Designing a minibinder against a Pseudoalteromonas acyl carrier protein

A serine, the one to which acyl carrier proteins attach their phosphopantetheine arm, is the landmark of this site on a Pseudoalteromonas acyl carrier protein.

Target sequence: MLDSTFENVSTKLCQFIAQSYLDDEEQILPNTPIIKLNILDSASIFDVVEFIHREFSVRLPVLEIHPDNFNSVQVLSELVYRQFSKEVEQ

Starting minibinder: SRKAILKVLEKMARYYGADVTIIEELPSDNPYISKYKAKFTPKDGSEPLILYISLIAQQGAEVTDKIYQKEKKIQKEAAKKASPNELYLILIN

Predicted structure:
């Protein structure tokens, strides 16, 4: 259950980022260094944040929108999962 | 650049439902970092925030990371003296 939800978040984030910023046949993995490879910058981070809100109903606080949280889909998925778990427990 | 910071602030304003305006451009000792003081005013009437933004111009992965890590330390020290309504941000362009 937890692993399935986390994998779903990770898979959808990889798909969205690849579809949005890479060519049709290119893919990323959860450990792809998306900031270091210049796949994302700070403007594109807000596109990803909007996707997360739309897809997972998770609103990331402005304090969380810094490059360390977007180093990879793995790191970003962990953040989304922490926020998602808080909203479910409400 | 001014165009880059305005683009990011416009997206931030849209996503968070706020007015975000540049109050002033601050001095910077690093030619790859532009610094700004901005006011974040939520439209829902929540308390405004003052944003201290360091915008890093990308120079390649390793150089940009060195600049980022150094600026993060500088901001961490500055944040210790910050008021609760002041937020330090690093952005990469």
């Amino acid at each position: 259950m937890l692993d399935s939800t986390f994998e779903n978040v990770s898979t959808k984030l990889c798909q969205f980022i690849a579809q949005s910023y890479l060519d049709d046949e290119e893919q990323i993995l959860p450990n792809t260094p998306i900031i270091k490879l210049n796949i994302l910058d700070s403007a594109s981070i807000f596109d990803v944040v909007e996707f997360i809100h739309r897809e997972f109903s998770v609103r990331l606080p402005v304090l969380e929108i810094h490059p360390d949280n977007f180093n990879s889909v793995q790191v970003l998925s962990e953040l989304v999962y922490r926020q998602f778990s808080k909203e479910v427990e409400q | 650049s001014r165009k880059a910071i305005l683009k990011v602030l416009e997206k931030m304003a849209r996503y968070y439902g706020a007015d975000v305006t540049i109050i002033e451009e601050l001095p910077s000792d690093n030619p790859y970092i532009s610094k700004y003081k901005a006011k974040f005013t939520p439209k829902d009437g929540s308390e405004p925030l003052i944003l201290y933004i360091s915008l890093i111009a990308q120079q390649g992965a390793e150089v940009t990371d060195k600049i980022y890590q150094k600026e993060k330390k500088i901001q961490k020290e500055a944040a210790k003296k910050a008021s609760p309504n002041e937020l330090y941000l690093i952005l990469i362009n």

That serine is target S42, and the site also includes hydrophobic F46, V62 and P67 and acidic D47, E50 and D68. All structures and binding outcomes here are computed predictions, not laboratory measurements. Each variant is made from, and compared with, the parent sequence, meaning the best design so far. Replacements carry forward only where stated.

1. Binder Y15, in helix 1, lies against target V49, E50 and H53. Binder I92, in strand 4, touches target P67 and hydrogen-bonds through its backbone to target S42. What do Y15F and I92A do together?

Result: Predicted affinity is about the same. F15 keeps the ring's contacts and adds target R59, while A92 loses P67 but keeps the backbone bonds. The retained ring and backbone bonds may explain the tolerance.

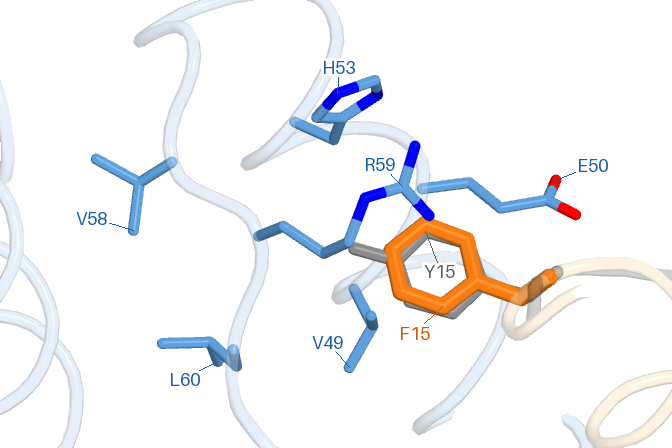
Y15F near target V49, E50, H53 and R59, with the old side chain gray, the new one orange and target residues blue. Dashes in these pictures mark polar contacts in a single prediction; a bond that most other predictions lack is treated as absent in the text.

2. Binder L87, in strand 4, rests on target L63. How does L87I fare?

Result: Predicted binding is essentially unchanged. Isoleucine also meets L63, suggesting that either hydrophobic shape serves here.

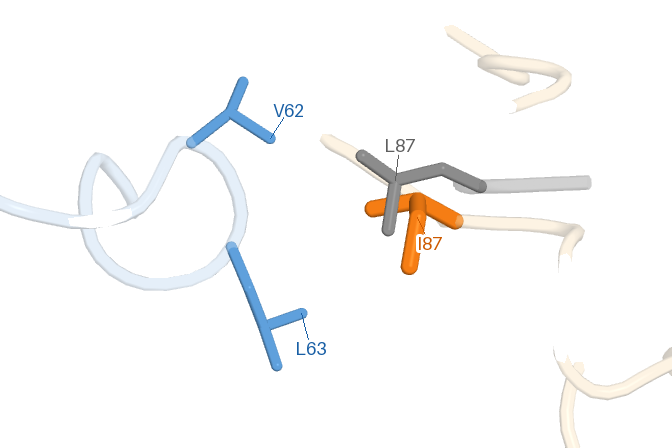
L87I beside target V62 and L63.

3. Binder K11, in helix 1, lies across target A43 and F46 and forms a salt bridge with D47. What happens when K11Y is paired with I92V, at the binder position touching target P67?

Result: The variant is a far poorer predicted binder, with no reliable placement on the target. Since position 92 tolerates alanine in variant 1, losing the lysine's charge is the likelier cause, though neither replacement is tested alone.

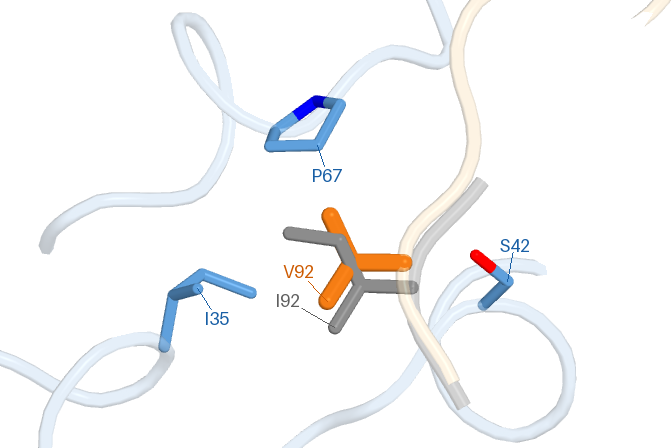
I92V with target I35, S42 and P67.

4. Binder Y16, in helix 1, hydrogen-bonds to the backbone of target L60 and V62 and contacts P61 and V62. What follows from Y16L together with K11L, which replaces the partner of target D47?

Result: Predicted affinity is far lower, and the bound arrangement is too uncertain to read. Leucine side chains can supply neither the salt bridge nor the hydrogen bonds, so either loss could be responsible.

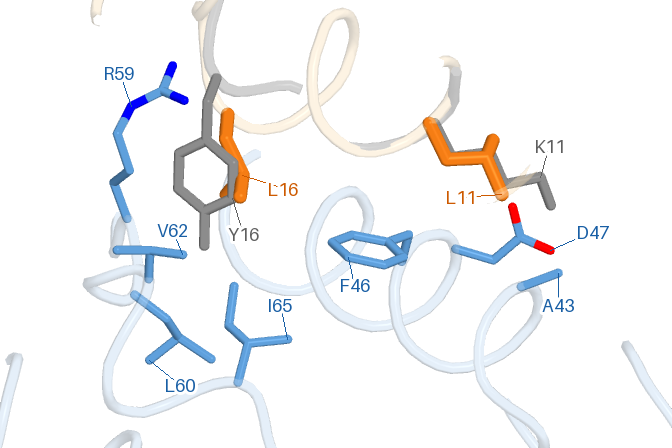
Y16L and K11L with target F46, D47, L60 and V62.

5. Binder Y32, in a loop, and T41, in strand 2, make no lasting contact with the target. What is the effect of Y32N with T41I?

Result: Predicted binding stays about level. Neither new residue engages the target, which probably explains the indifference.

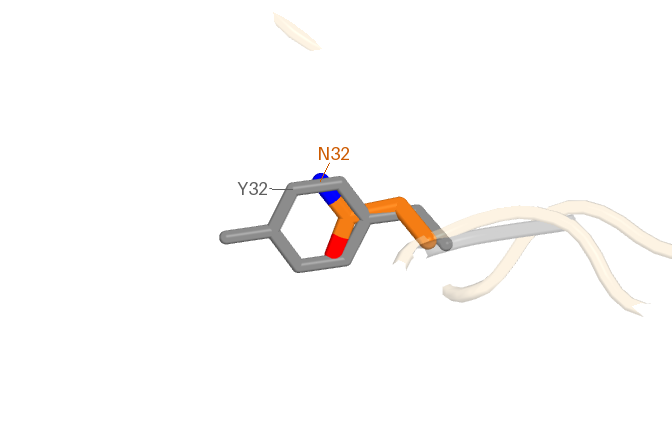
Y32N, with no target residue close enough to draw.

6. Binder L91, in strand 4, sits against target S42. What does L91F do?

Result: It is predicted to improve binding and enters the parent sequence. F91 keeps S42 and reaches target F46, so added packing between aromatic rings is the likely benefit. Binder N93 gains a hydrogen bond to S42, while binder I92 loses one.

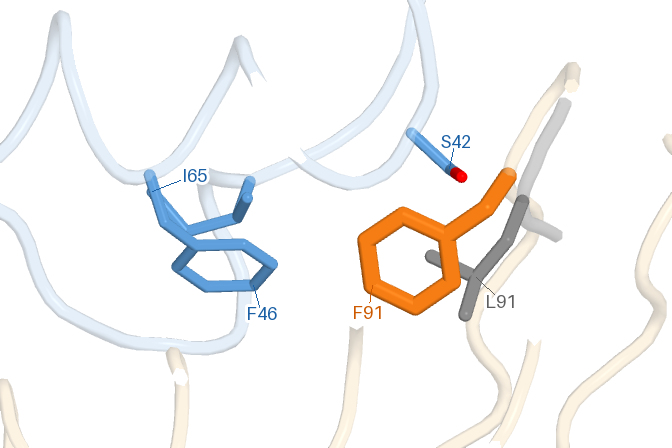
L91F with target S42, F46 and I65.

7. Binder K72, in helix 2, forms a salt bridge with target D68, and binder L89, in strand 4, grazes target V62. How do K72E and L89I fare?

Result: This is a poorer predicted binder. E72 puts a negative charge near D68, while I89 only brushes target I65. Turning attraction into repulsion probably does the damage, although the two replacements are not separated.

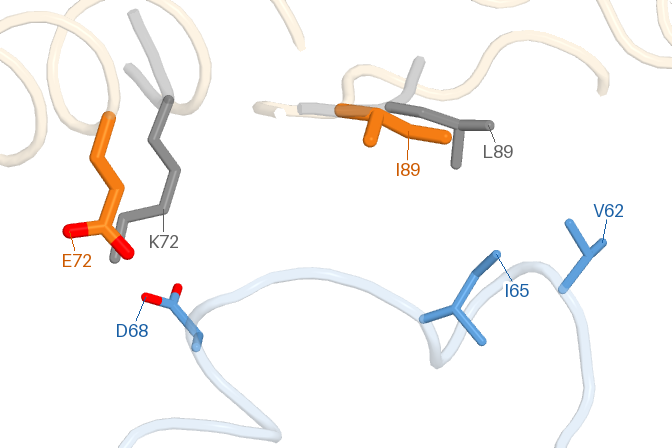
K72E and L89I with target V62, I65 and D68.

8. Binder Y15 contacts target V49, E50 and H53, and its backbone bonds to R59. Binder I92 still meets target S42 and P67. What comes of Y15K with I92M?

Result: The pair is predicted to impair binding severely, and no dependable complex emerges. Phenylalanine is tolerated at position 15, so loss of the ring is a plausible cause, but the methionine may contribute.

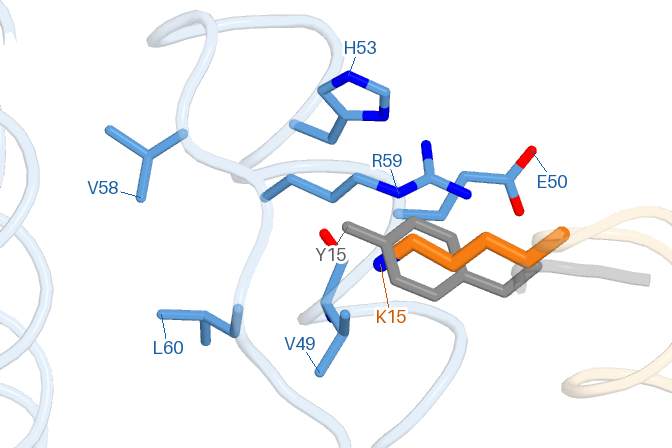
Y15K, overlaid on the parent's pose, near target V49, E50, H53 and R59.

9. Neither binder L6, in helix 1, nor binder F40, in strand 2, consistently touches the target. What do L6K and F40M do?

Result: Predicted affinity is higher, and both join the parent sequence. Neither new residue makes steady contact, though binder Y15 gains a hydrogen bond to the backbone of target L60 and leaves H53. The contacts do not clearly explain the gain.

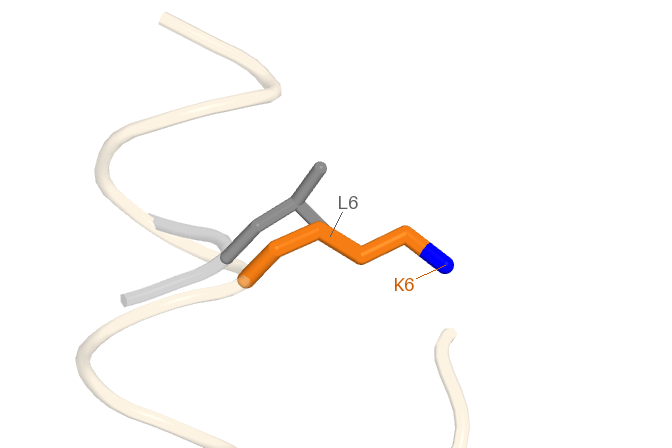
L6K, with no target residue within drawing range.

10. Binder Y16 bonds to the backbone of target L60 and V62 and now lies against V62 and I65. Binder L55, in strand 3, skims target S42. What is the effect of Y16N with L55A?

Result: Predicted affinity is lower. N16 only brushes target R59 and V62, and A55 has no lasting contact. Asparagine is polar but seems too short to reproduce the tyrosine's bonds and packing. L55A may also play a part.

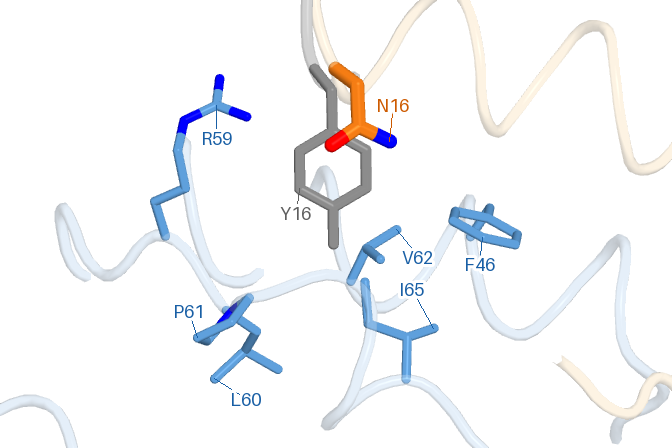
Y16N with target R59, L60, P61, V62 and I65.

11. In strand 4, binder I90 lightly touches target I65, H66 and P67, while binder F91 presses on target S42 and F46. How do I90Q and F91V fare?

Result: The variant is a much poorer predicted binder. Q90 grazes only P67, and V91 loses F46. This fits the idea that position 91 needs reach, as variant 6 suggests, although a polar residue at 90 could also unsettle the strand.

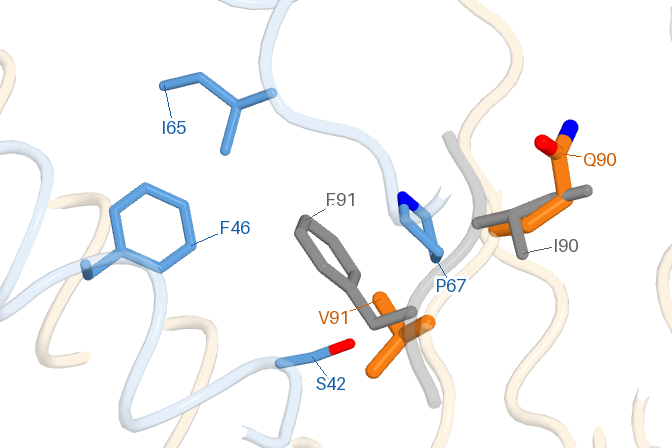
F91V and I90Q with target S42, F46, I65 and P67.

12. Binder E10, in helix 1, has no regular target partner, while binder I92 touches target P67 and pairs backbones with S42. What happens with E10K and I92F?

Result: This is a better predicted binder, and both replacements pass into the parent sequence. F92 spans target I35 and P67 and regains a backbone hydrogen bond to S42. Binder M12 also reaches target V62, and binder Y15 reaches target F46. The larger ring probably fills more surface, though K10 might help by complementing the acidic target from a distance.

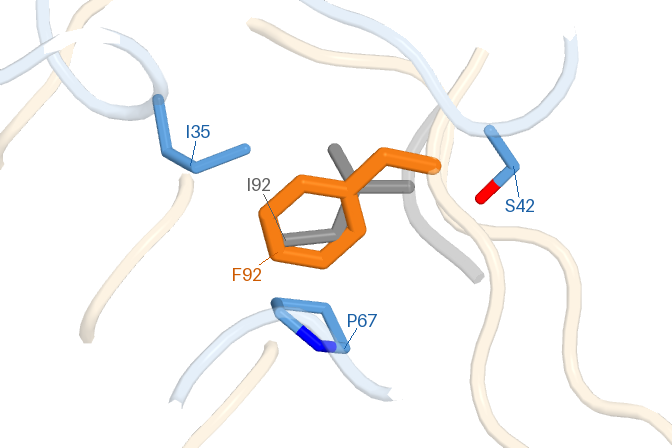
I92F with target I35, S42 and P67.

13. Binder Y68, in helix 2, covers target P67 and D68 and hydrogen-bonds to the latter. What does Y68D do?

Result: It is predicted to impair binding. The new aspartate loses those contacts and sits near the like charge of target D68. Lost packing and repulsion probably both count, outweighing a new hydrogen bond from binder Q58 to target N38.

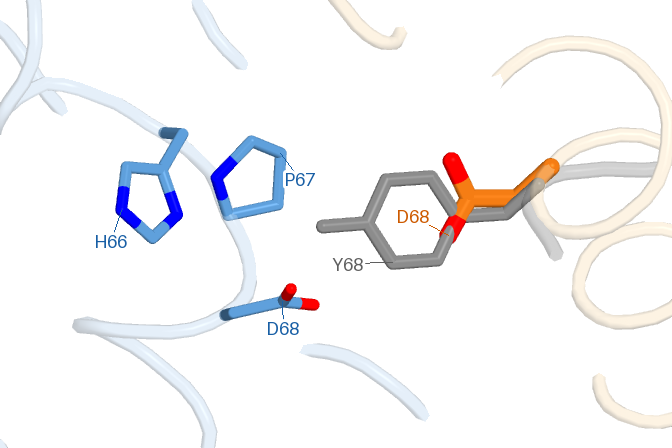
Binder Y68D with target H66, P67 and D68.

14. Binder K11 still lies over target A43 and F46 and pairs with D47. How does K11R compare?

Result: Predicted affinity is lower. Arginine keeps the salt bridge and the F46 contact and bonds to the backbone of A43, but binder V8 loses target S42, A43 and F46. The bulkier charged group may ease this part of helix 1 off the surface.

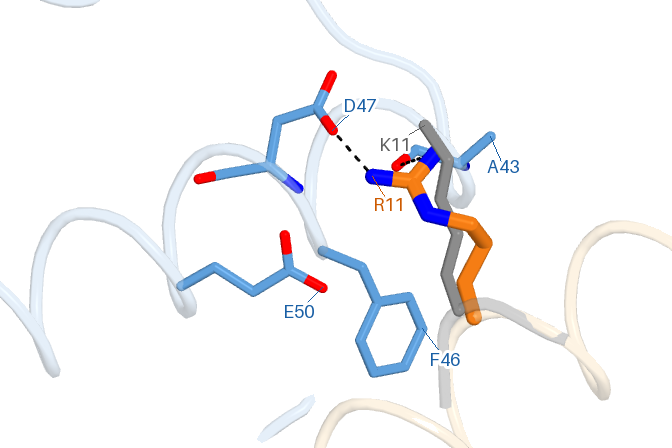
K11R with target A43, F46, D47 and E50.

15. In helix 1, binder M12 touches target F46 and V62. Binder Y15 contacts target F46, V49, E50 and R59, with hydrogen bonds to R59 and L60. What follows from M12L with Y15L?

Result: The variant is a poorer predicted binder. L12 loses V62, L15 loses R59 and L60, and binder K7 and V8 shed contacts, although binder Y16 gains some. Hydrophobicity alone appears insufficient without the original reach, but the loss cannot be assigned to one replacement.

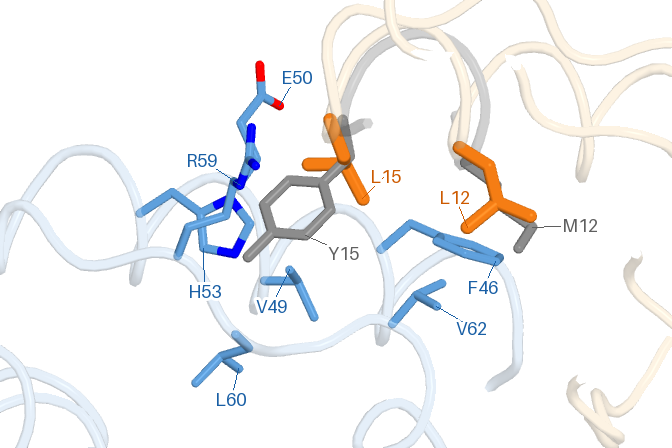
Y15L and M12L with target F46, V49, E50, R59, L60 and V62.

16. Binder Q58, in a loop, brushes target I35, N38, L40 and D41, while binder K81, in helix 2, has no stable contact. What do Q58R and K81N do?

Result: Predicted affinity is little changed. R58 hydrogen-bonds to target N38 and the backbone of I35 and L40, and N81 stays unengaged. Binder A61 loses target K36. That loss, or the cost of stripping water from polar groups, may offset the new bonds.

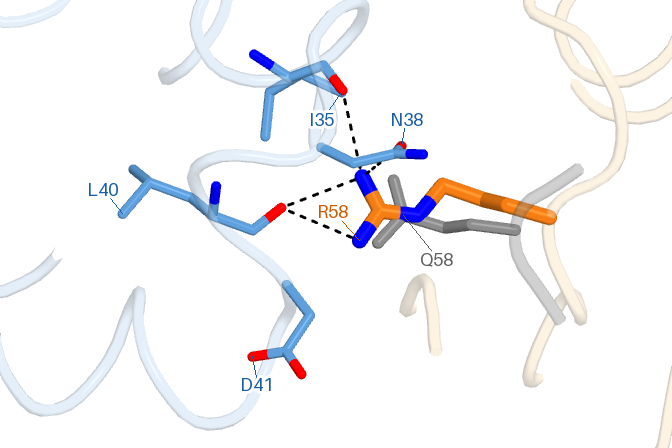
Q58R with target I35, N38, L40 and D41.

The best design overall is variant 12, which carries L6K, E10K, F40M, L91F and I92F. It is a far better predicted binder than the starting design, and its interface is modelled with confidence.

Final sequence: SRKAIKKVLKKMARYYGADVTIIEELPSDNPYISKYKAKMTPKDGSEPLILYISLIAQQGAEVTDKIYQKEKKIQKEAAKKASPNELYLIFFN

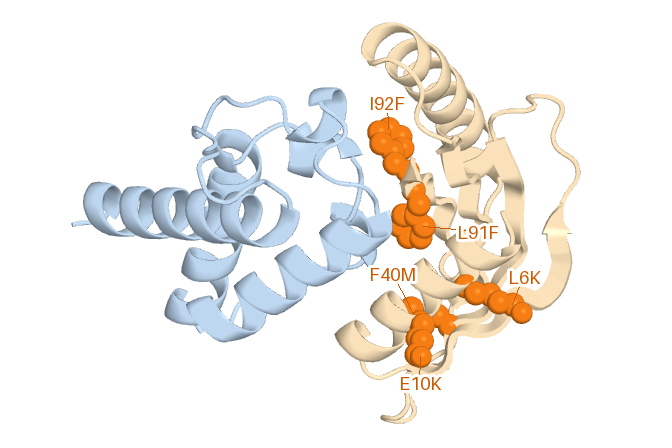
The final complex, with the target pale blue, the binder pale orange and side chains that differ from the start as orange spheres.

The predictions favor a binder that grips this target mainly through helix 1 and strand 4, surrounding target F46 with binder V8, K11, M12, Y15 and F91. On the strand, they favor phenylalanine at 91 to reach F46, and probably at 92 to cover target I35 and P67 while the backbone bonds to S42. Position 87 accepts leucine or isoleucine.

On helix 1, they favor lysine at 11 facing target D47. Paired replacements also point to an aromatic ring at 15, tyrosine at 16 to reach the target backbone at L60 and V62, and perhaps methionine at 12. Binder R14 pairs with target E50 but is never varied. On helix 2, tyrosine at 68 and probably a positive charge at 72 suit target D68.

The predictions argue against acidic side chains near target D68, smaller non-aromatic substitutes for the interface rings, and even arginine at binder position 11, where keeping the charge is not enough.